# An antibody Fv against a Campylobacterota periplasmic protein

The target is a periplasmic protein from Campylobacterota, possibly a single domain of it: MKLFATFIFLAFVSFASESSDNLRVQILEKIITEISVNKEIKVWSDNKNILNTLKSHNILNTTDNCEDASIIILQEQNNLLEECSSKTIFVLNYEMLSEIPKSFGALFWKKGRPNIVILKSRIKAQSIQVSNDLKPYLEEKIW

The starting Fv, numbered sequentially along each chain (H: heavy, L: light; unprefixed residues are the target's): VH: EVQLVESGGGLVQPGGSLRLSCAASGYTLRLFYLHWVRQAPGKGLEWVARVNPDSGDASYNQKFKGRFTLSVDNSKNTAYLQMNSLRAEDTAVYYCARGTFKWWGQGTLVTVSS VL: DIQMTQSPSSLSASVGDRVTITCRSSQSLYHKFTGDVLHWYQQKPGKAPKLLIYTASNLQSGVPSRFSGSGSGTDFTLTISSLQPEDFATYFCSQDLSLPITFGQGTKVEIK

Backbone model:
């Protein structure tokens, strides 16, 4: 069921390149536009290629530092600093969900295919609302 | 650099109590899961507990239910393991470790002996 | 609880030898997003464990390429392709697919 719904959601992404930064950013932009937090969405990423691509697409508001962000797209766990600890955190590999309790979801590649996971208990605990388009990617637990 | 340092180990009589500390440096403790793992002399590793230091939510190995309690002082960037009703079989080196076990402390020895 | 059984409990080998250590779990460690949730650690006397291999076959950063992991489901192998003097240690497998996290009993590797 999750895989079937993943295919439907990702079918709206018009770019054909696998695992490219452009495709990954298109998927991230779709995910972020389908969530609601208690403040204006402004995105930062510790991955400079992702941040620059987000800027060039100009679909989401971005910032150059994590203190001004409402949403952080995190590539490396050690780049998560205390001054950014109150932000909404989305991660770029699955294992970081088991390292960072505040992270609410992940986008990652497995066997050349993108996978989206959103943790139901974590979005509830943080008052993150998701659209119907994201509901197929909800998971009850990491393990 | 990420570091974890355990302290508070020592000699204690059966039935006694001891509180271990795990001081984190080079990162913010409350952002990452923290584990306690122990190793009896000449034995393998045994998982004790995990805590979400932000919420205080903890999971315990059922073997230790009711005797061991995890807590966190985020202002000191330090986690604690309170051990009560200690028994001889609790004699071990106690380690703290972050998240997916990429970072470990050097351990602190607890000896429970009459 | 998931039981982890290692074999052998100890071995002796010469520098340059290929060494294999096996780990068997009492149930499948497969997870749909990570693959097999099986990890390998090296521990030297008086030191904490050091992560070598995560999720069965992924080499941790900074670990020499002579170390490799293989296997799936319930049967896993750690291989040291050319044993070095610094590889004298005890090696442990672990699973964290489900709580409690459990470890194999260890394999002591001695250099002749």
């Amino acid at each position: 069921m999750k895989l079937f719904a993943t295919f439907i959601f990702l079918a709206f992404v018009s770019f054909a390149s696998e695992s490219s930064d452009n495709l990954r950013v298109q998927i991230l932009e779709k995910i972020i536009t389908e969530i609601s937090v208690n403040k204006e969405i402004k995105v930062w990423s510790d991955n400079k290629n992702i941040l620059n691509t987000l800027k060039s697409h100009n679909i989401l508001n971005t910032t150059d530092n994590c203190e001004d962000a409402s949403i952080i797209i995190l590539q490396e766990q050690n780049n998560l600093l205390e001054e950014c600890s109150s932000k909404t955190i989305f991660v770029l590999n699955y294992e970081m969900l088991s390292e960072i309790p505040k992270s609410f979801g992940a986008l990652f590649w497995k066997k050349g295919r993108p996978n989206i996971v959103i943790l139901k208990s974590r979005i509830k605990a943080q008052s993150i609302q998701v659209s119907n388009d994201l509901k197929p990617y909800l998971e009850e637990k990491i393990w | 650099e990420v570091q974890l340092v355990e302290s508070g180990g020592g000699l204690v009589q059966p039935g006694g109590s001891l509180r271990l500390s795990c001081a984190a440096s080079g990162y913010t403790l409350r952002l990452f899961y923290l584990h306690w793992v122990r190793q009896a002399p000449g034995k393998g590793l045994e998982w004790v507990a995990r805590v979400n230091p932000d919420s205080g939510d903890a999971s315990y190995n059922q073997k230790f239910k009711g005797r061991f309690t995890l807590s966190v002082d985020n202002s000191k960037n330090t986690a604690y393991l309170q051990m009560n009703s200690l028994r001889a079989e609790d004699t071990a080196v106690y380690y703290c470790a972050r998240g997916t076990f990429k970072w470990w402390g050097q351990g602190t020895l607890v000896t429970v002996s009459s | 609880d998931i039981q982890m059984t290692q074999s052998p409990s100890s071995l002796s080998a010469s520098v340059g030898d290929r060494v294999t250590i096996t780990c068997r779990s009492s149930q499948s460690l497969y997870h749909k997003f990570t693959g097999d949730v099986l990890h390998w650690y090296q521990q030297k006397p008086g030191k904490a464990p050091k992560l070598l291999i995560y999720t069965a076959s992924n080499l941790q950063s900074g670990v020499p390429s002579r170390f490799s992991g293989s296997g799936s489901g319930t049967d896993f192998t750690l291989t040291i392709s050319s044993l070095q003097p610094e590889d004298f240690a005890t090696y442990f497998c672990s699973q964290d697919l489900s709580l409690p996290i459990t470890f194999g009993q260890g394999t002591k590797v001695e250099i002749k």

Every structure here is a model, and every binding outcome is computed from such models rather than measured.

## Around CDR-H3

Problem: Does H:R30L with H:G99T give better predicted affinity than the starting design?

Solution: No, predicted affinity is far poorer. In CDR-H1, H:Arg30 hydrogen-bonds to Ser85, whereas leucine has no polar group and only grazes it. In CDR-H3, H:Gly99 lightly touches Ser98 and Glu99, and threonine presses against both. H:Tyr33 also loses its hydrogen bond to Arg122. The added packing apparently cannot offset the lost bonds, though either substitution could be responsible.

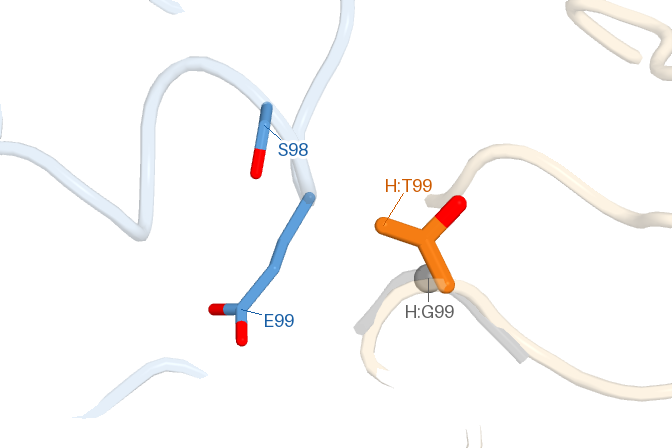
H:G99T beside target Ser98 and Glu99, with the old side chain gray, the new one orange and target residues blue. Dashes in these pictures mark polar contacts in a single prediction; a bond that most other predictions lack is treated as absent in the text.

Problem: Is the candidate with H:T100S and L:F33L modelled to bind more or less avidly than the starting design?

Solution: Less avidly, in the model. Serine keeps the hydrogen bond and packing that H:Thr100 has with Glu99. In CDR-L1, leucine meets the same residues as L:Phe33: Tyr94, Phe108, Val117 and Glu139. The losses lie elsewhere, in the H:Tyr33 bond to Arg122 and the packing of L:His31 against Tyr94. Smaller side chains may support their neighbours less well.

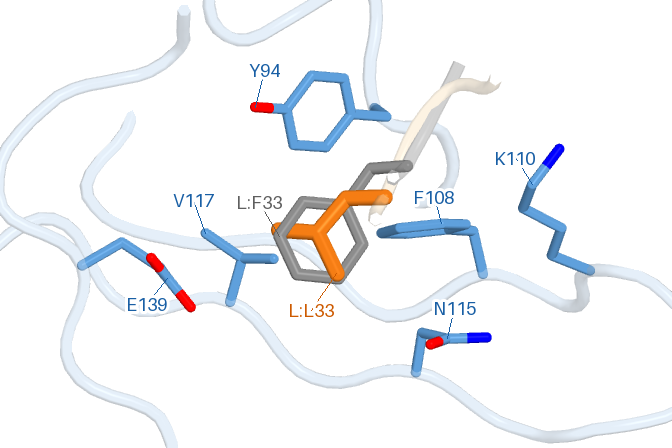
L:F33L among target Tyr94, Phe108, Val117 and Glu139.

Problem: H:R98E with L:Y54S: a good or bad idea for predicted binding?

Solution: A bad idea, as predicted binding drops sharply. H:Arg98 hydrogen-bonds to Gln77 and Asn78, while framework L:Tyr54 only brushes Glu95. The candidate cannot be placed reliably on the target, so its new contacts are unknown. Plausibly, glutamate both removes a hydrogen-bond donor and brings negative charge to an acidic surface.

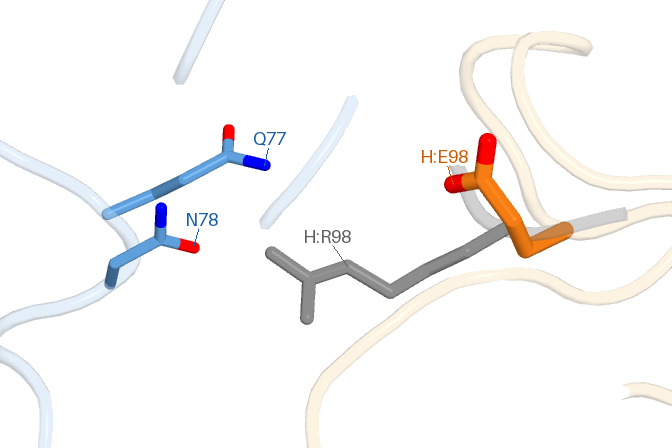
H:R98E with target Gln77 and Asn78.

## CDR-L1 and CDR-H2

Problem: How do H:N52D and L:V37R affect modelled recognition of the target?

Solution: Modelled recognition improves, and this candidate becomes the best design so far. In CDR-H2, aspartate rests against Pro101 just as asparagine does. In CDR-L1, valine scarcely reaches Trp143, but the longer arginine lies against it and forms a salt bridge with Glu95. L:Thr34 also gains contact with Trp143, although L:Asp96 now sits near the like-charged Glu95. The salt bridge is a tempting explanation, but this pair cannot establish it.

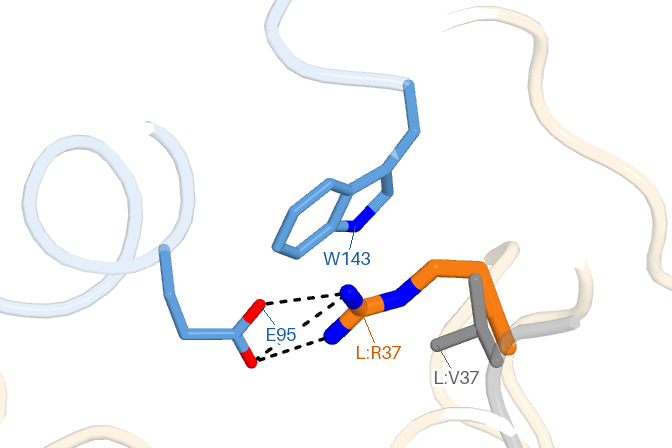
L:V37R with target Glu95 and Trp143.

Problem: Are H:G99T and L:H31V predicted to strengthen or weaken binding relative to the best design so far?

Solution: They are predicted to weaken it greatly. L:His31 nestles against Tyr94 and Trp143 and hydrogen-bonds to the backbone of Ile142, a bond valine's side chain cannot make. Threonine again replaces H:Gly99 beside Ser98 and Glu99. No dependable complex emerges, so the damage cannot be traced to particular contacts.

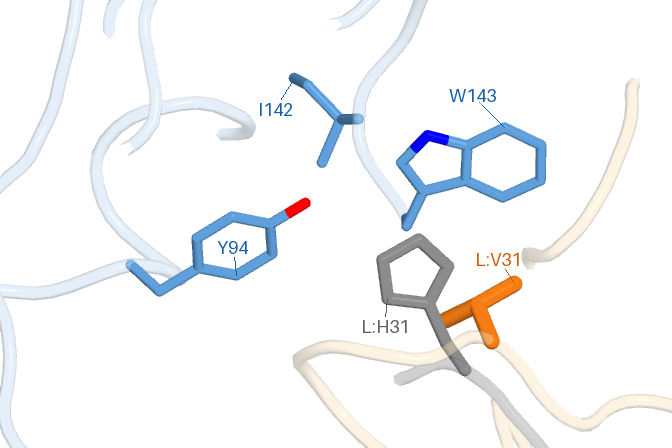
L:H31V with target Tyr94, Ile142 and Trp143.

Problem: Does H:F32L with H:D52G do anything to computed binding?

Solution: Yes, computed binding is much weaker than for the best design so far. The ring of H:Phe32 in CDR-H1 lies against Gln77, Leu80 and Ile100, and H:Asp52 meets Pro101. The model finds no trustworthy arrangement for this candidate. Leucine may cover the largely nonpolar patch less fully, while glycine removes a side chain and could loosen CDR-H2.

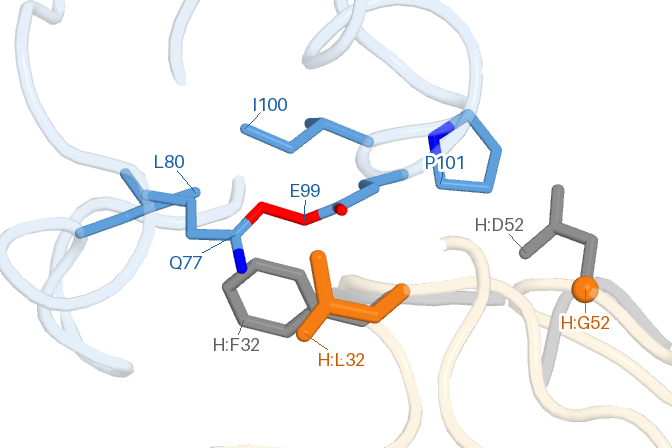
H:F32L and H:D52G near target Gln77, Leu80, Glu99, Ile100 and Pro101.

## Near the target's glutamates

Problem: Do H:T28V and L:D96S give better predicted affinity than the best design so far?

Solution: No, predicted affinity is much poorer. In CDR-H1, valine sits against Glu82 as threonine does. In CDR-L3, serine removes the like-charge pairing with Glu95, but the backbone hydrogen bond from L:Asp96 to Trp143 disappears too. L:His31 leaves Trp143, H:Phe32 leaves Leu80 and H:Thr100 leaves Glu95. New contacts, including a salt bridge from H:Arg98 to Glu99, evidently fail to compensate. Relieving an apparent repulsion need not help when the surroundings shift.

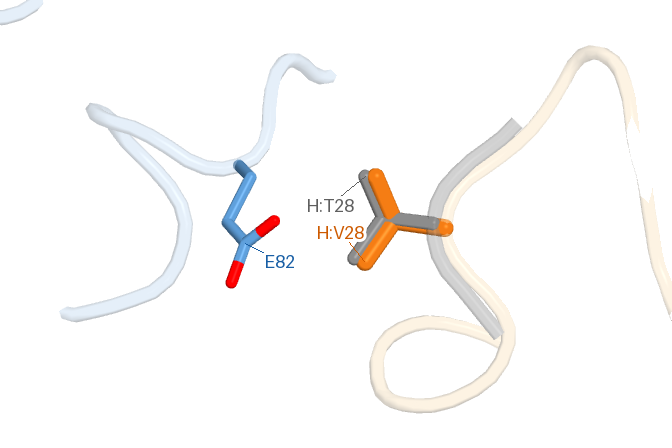
H:T28V beside target Glu82.

Problem: Should H:T28S with L:T34N bind more or less avidly than the best design so far, according to the model?

Solution: Less avidly, it predicts. Serine adds a hydrogen bond to Glu82. Asparagine in CDR-L1 keeps the contact with Tyr94 and bonds to Glu95, but gives up threonine's contact with Trp143. L:His31 and L:Arg37 also leave that tryptophan, although H:Arg50 reaches it, and H:Arg30 loses its bond to Ser85. The new hydrogen bonds may be worth less than these losses, since polar groups must shed water to form them.

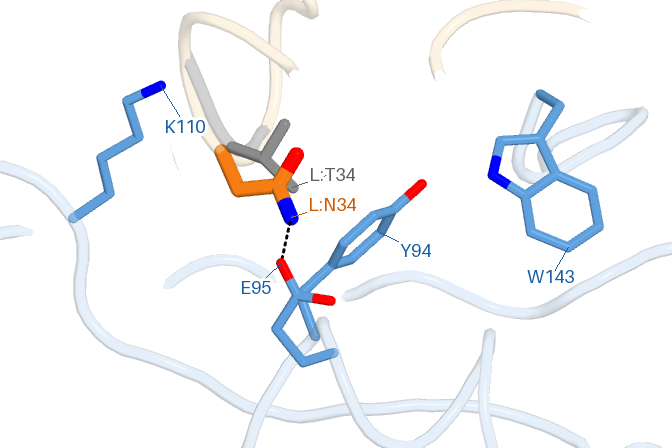
L:T34N among target Tyr94, Glu95, Lys110 and Trp143.

Problem: H:F101L with L:R37V: good or bad for predicted binding?

Solution: Neither, really. Predicted binding holds about steady, and the best design so far keeps L:Arg37. Neither phenylalanine nor leucine at H:101 in CDR-H3 makes lasting contact with the target. Valine at L:37 now lies against Trp143 but cannot bridge to Glu95. The like-charge approach of L:Asp96 to Glu95 also vanishes, perhaps offsetting that loss. The salt bridge therefore looks dispensable in this setting.

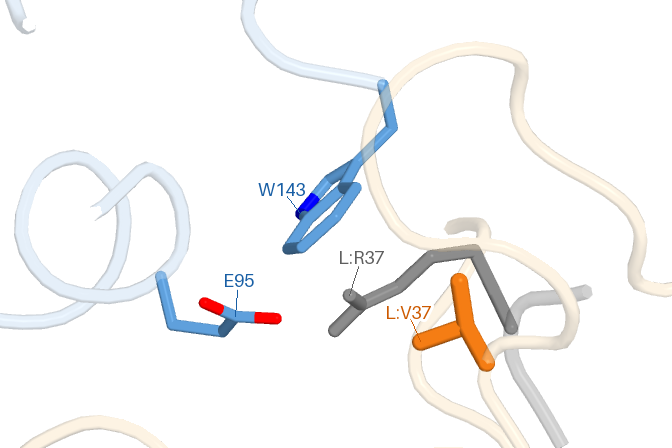
L:R37V with target Glu95 and Trp143.

Problem: What do H:G99D and L:T55D do to modelled recognition?

Solution: Modelled recognition suffers badly against the best design so far. Aspartate at H:99 hydrogen-bonds to Gln77 but crowds the negative Glu99. In CDR-L2, a threonine that skims Glu95 becomes another acid beside it. H:Arg98 loses its own bond to Gln77, and H:Thr100 loses packing with both glutamates. Charge repulsion is a likely contributor.

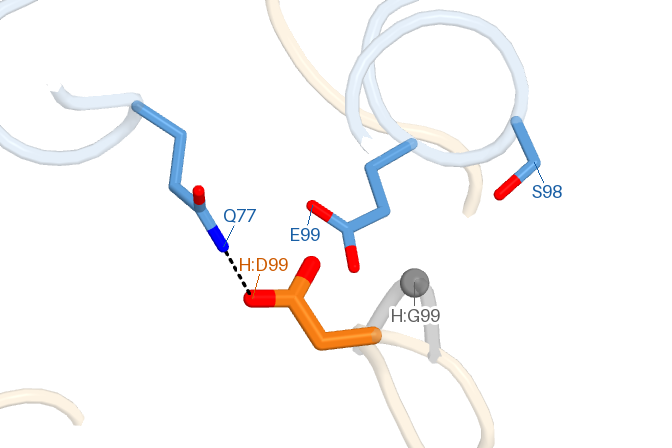
H:G99D near target Gln77, Ser98 and Glu99.

## CDR-L3 and the surrounding loops

Problem: Are L:L99P and L:I101P predicted to strengthen or weaken binding?

Solution: They are predicted to strengthen it, and this candidate is now the best design so far. The leucine and isoleucine in CDR-L3 have no stable target contact, whereas both prolines lie against Trp143. H:His35 and framework H:Trp47 join them there. L:His31 gives up Trp143 and its bond to Ile142, and H:Thr100 leaves Glu95. Proline rings stack well with aromatic groups and stiffen loops, so the pair may shape a pocket for the tryptophan between the chains.

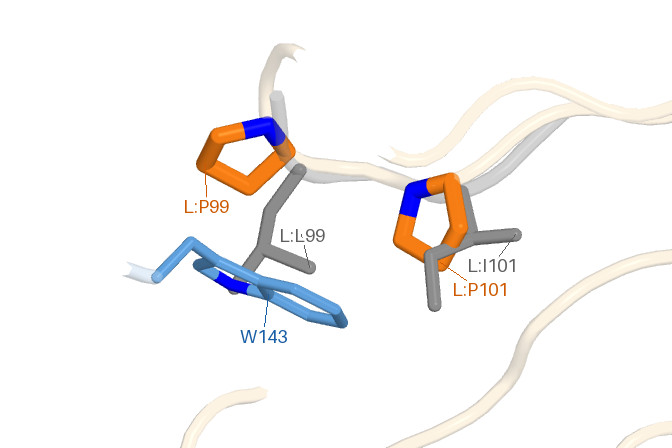
L:L99P and L:I101P around target Trp143.

Problem: Does H:D54G with H:G99R change computed binding at all?

Solution: Yes, computed binding is weaker than for the best design so far. Glycine in CDR-H2 loses only a faint touch with Lys102. Arginine at H:99 lies against Ser98 and Glu99 and bonds to Glu99 through its backbone, while H:Arg98 gains a salt bridge there. However, the bonds from H:Tyr33 to Arg122 and H:Arg98 to Gln77 break, and H:Thr100 leaves Ser98. Even a complementary charge at H:99 may disturb its neighbours.

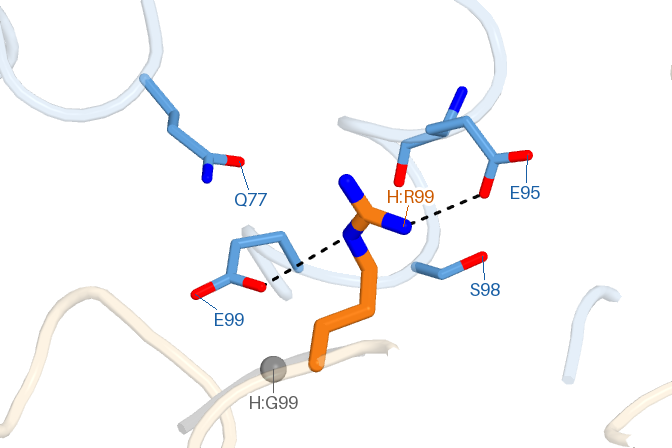
H:G99R near target Gln77, Glu95, Ser98 and Glu99.

Problem: Do H:R50A and L:P99W give better predicted affinity than the best design so far?

Solution: No, predicted affinity is poorer. H:Arg50 in CDR-H2 lies against Trp143 and hydrogen-bonds to its backbone, and L:Pro99 flanks the same residue. Neither replacement keeps hold of the target, and H:His35 and H:Trp47 lose Trp143 too. L:His31 regains Trp143 and Ile142, but this apparently cannot replace the pocket.

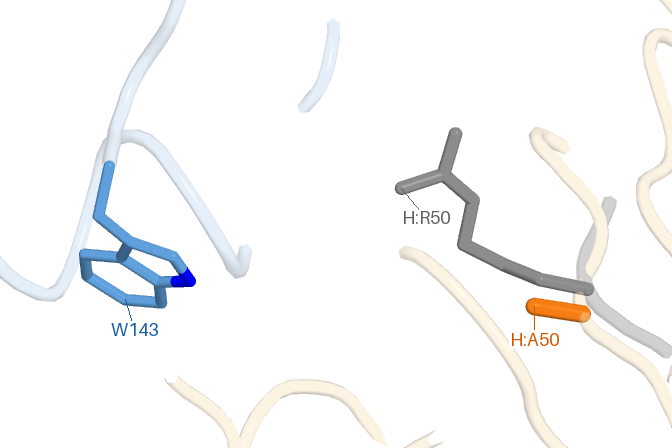
H:R50A beside target Trp143.

Problem: Is H:T28A with L:F33N modelled to bind more or less avidly than the best design so far?

Solution: About equally avidly in the model, so neither substitution is kept. Alanine still meets Glu82. Asparagine stays against Tyr94 and Phe108, loses Val117 and hydrogen-bonds to Glu139, while L:His31 loses its bond to Tyr94. The new polar contact may roughly balance what is lost.

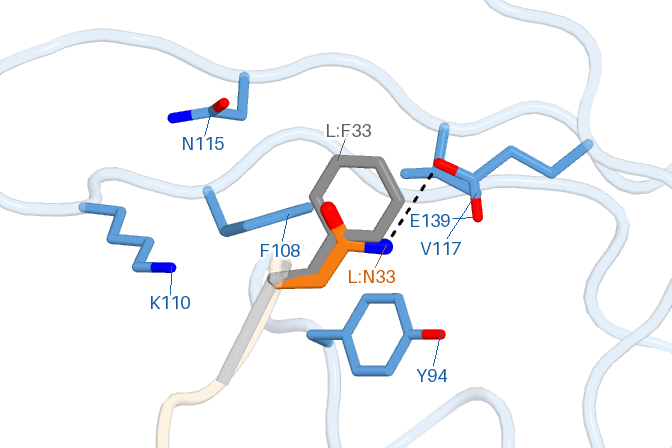
L:F33N among target Tyr94, Phe108, Val117 and Glu139.

## What the target wants

The best design overall carries H:N52D, L:V37R, L:L99P and L:I101P. Its modelled interface is confident, and it is predicted to bind far better than the start.

Its sequence is: VH: EVQLVESGGGLVQPGGSLRLSCAASGYTLRLFYLHWVRQAPGKGLEWVARVDPDSGDASYNQKFKGRFTLSVDNSKNTAYLQMNSLRAEDTAVYYCARGTFKWWGQGTLVTVSS VL: DIQMTQSPSSLSASVGDRVTITCRSSQSLYHKFTGDRLHWYQQKPGKAPKLLIYTASNLQSGVPSRFSGSGSGTDFTLTISSLQPEDFATYFCSQDLSPPPTFGQGTKVEIK

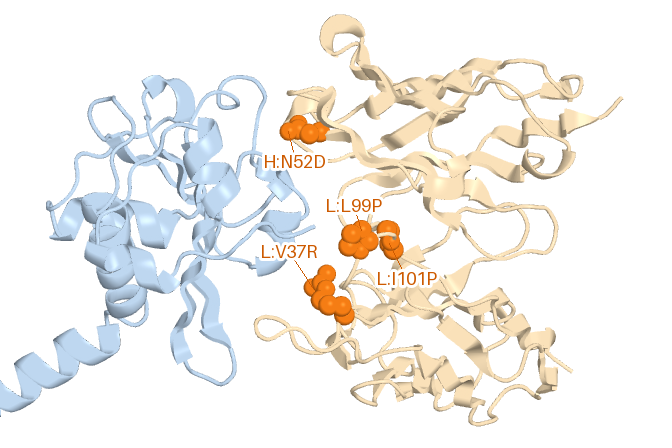
The final complex, with the target pale blue, the binder pale orange and side chains that differ from the start as orange spheres.

The predictions favor enclosing Trp143 with compact prolines at L:99 and L:101, the rings of H:His35 and H:Trp47, and a hydrogen-bonding H:Arg50. They also favor keeping the heavy-chain network: aromatic H:Phe32 against Leu80 and Ile100, H:Tyr33 bonded to Glu99 and Arg122, H:Thr100 bonded to Glu99, and arginines at H:30 and H:98 donating to Ser85, Gln77 and Asn78. On the light chain, they favor L:His31 and L:Thr34 against Tyr94, and keeping L:Asp96.

There appears to be some latitude at H:28, H:101, L:33 and L:37, though it depends on the replacement and its context. The predictions argue against new acids near Glu95 or Glu99, against trading Trp143 packing for extra polar bonds, and against replacing H:Gly99, where every candidate with a side chain fares worse. Because all substitutions come in pairs, these preferences for single positions remain inferences.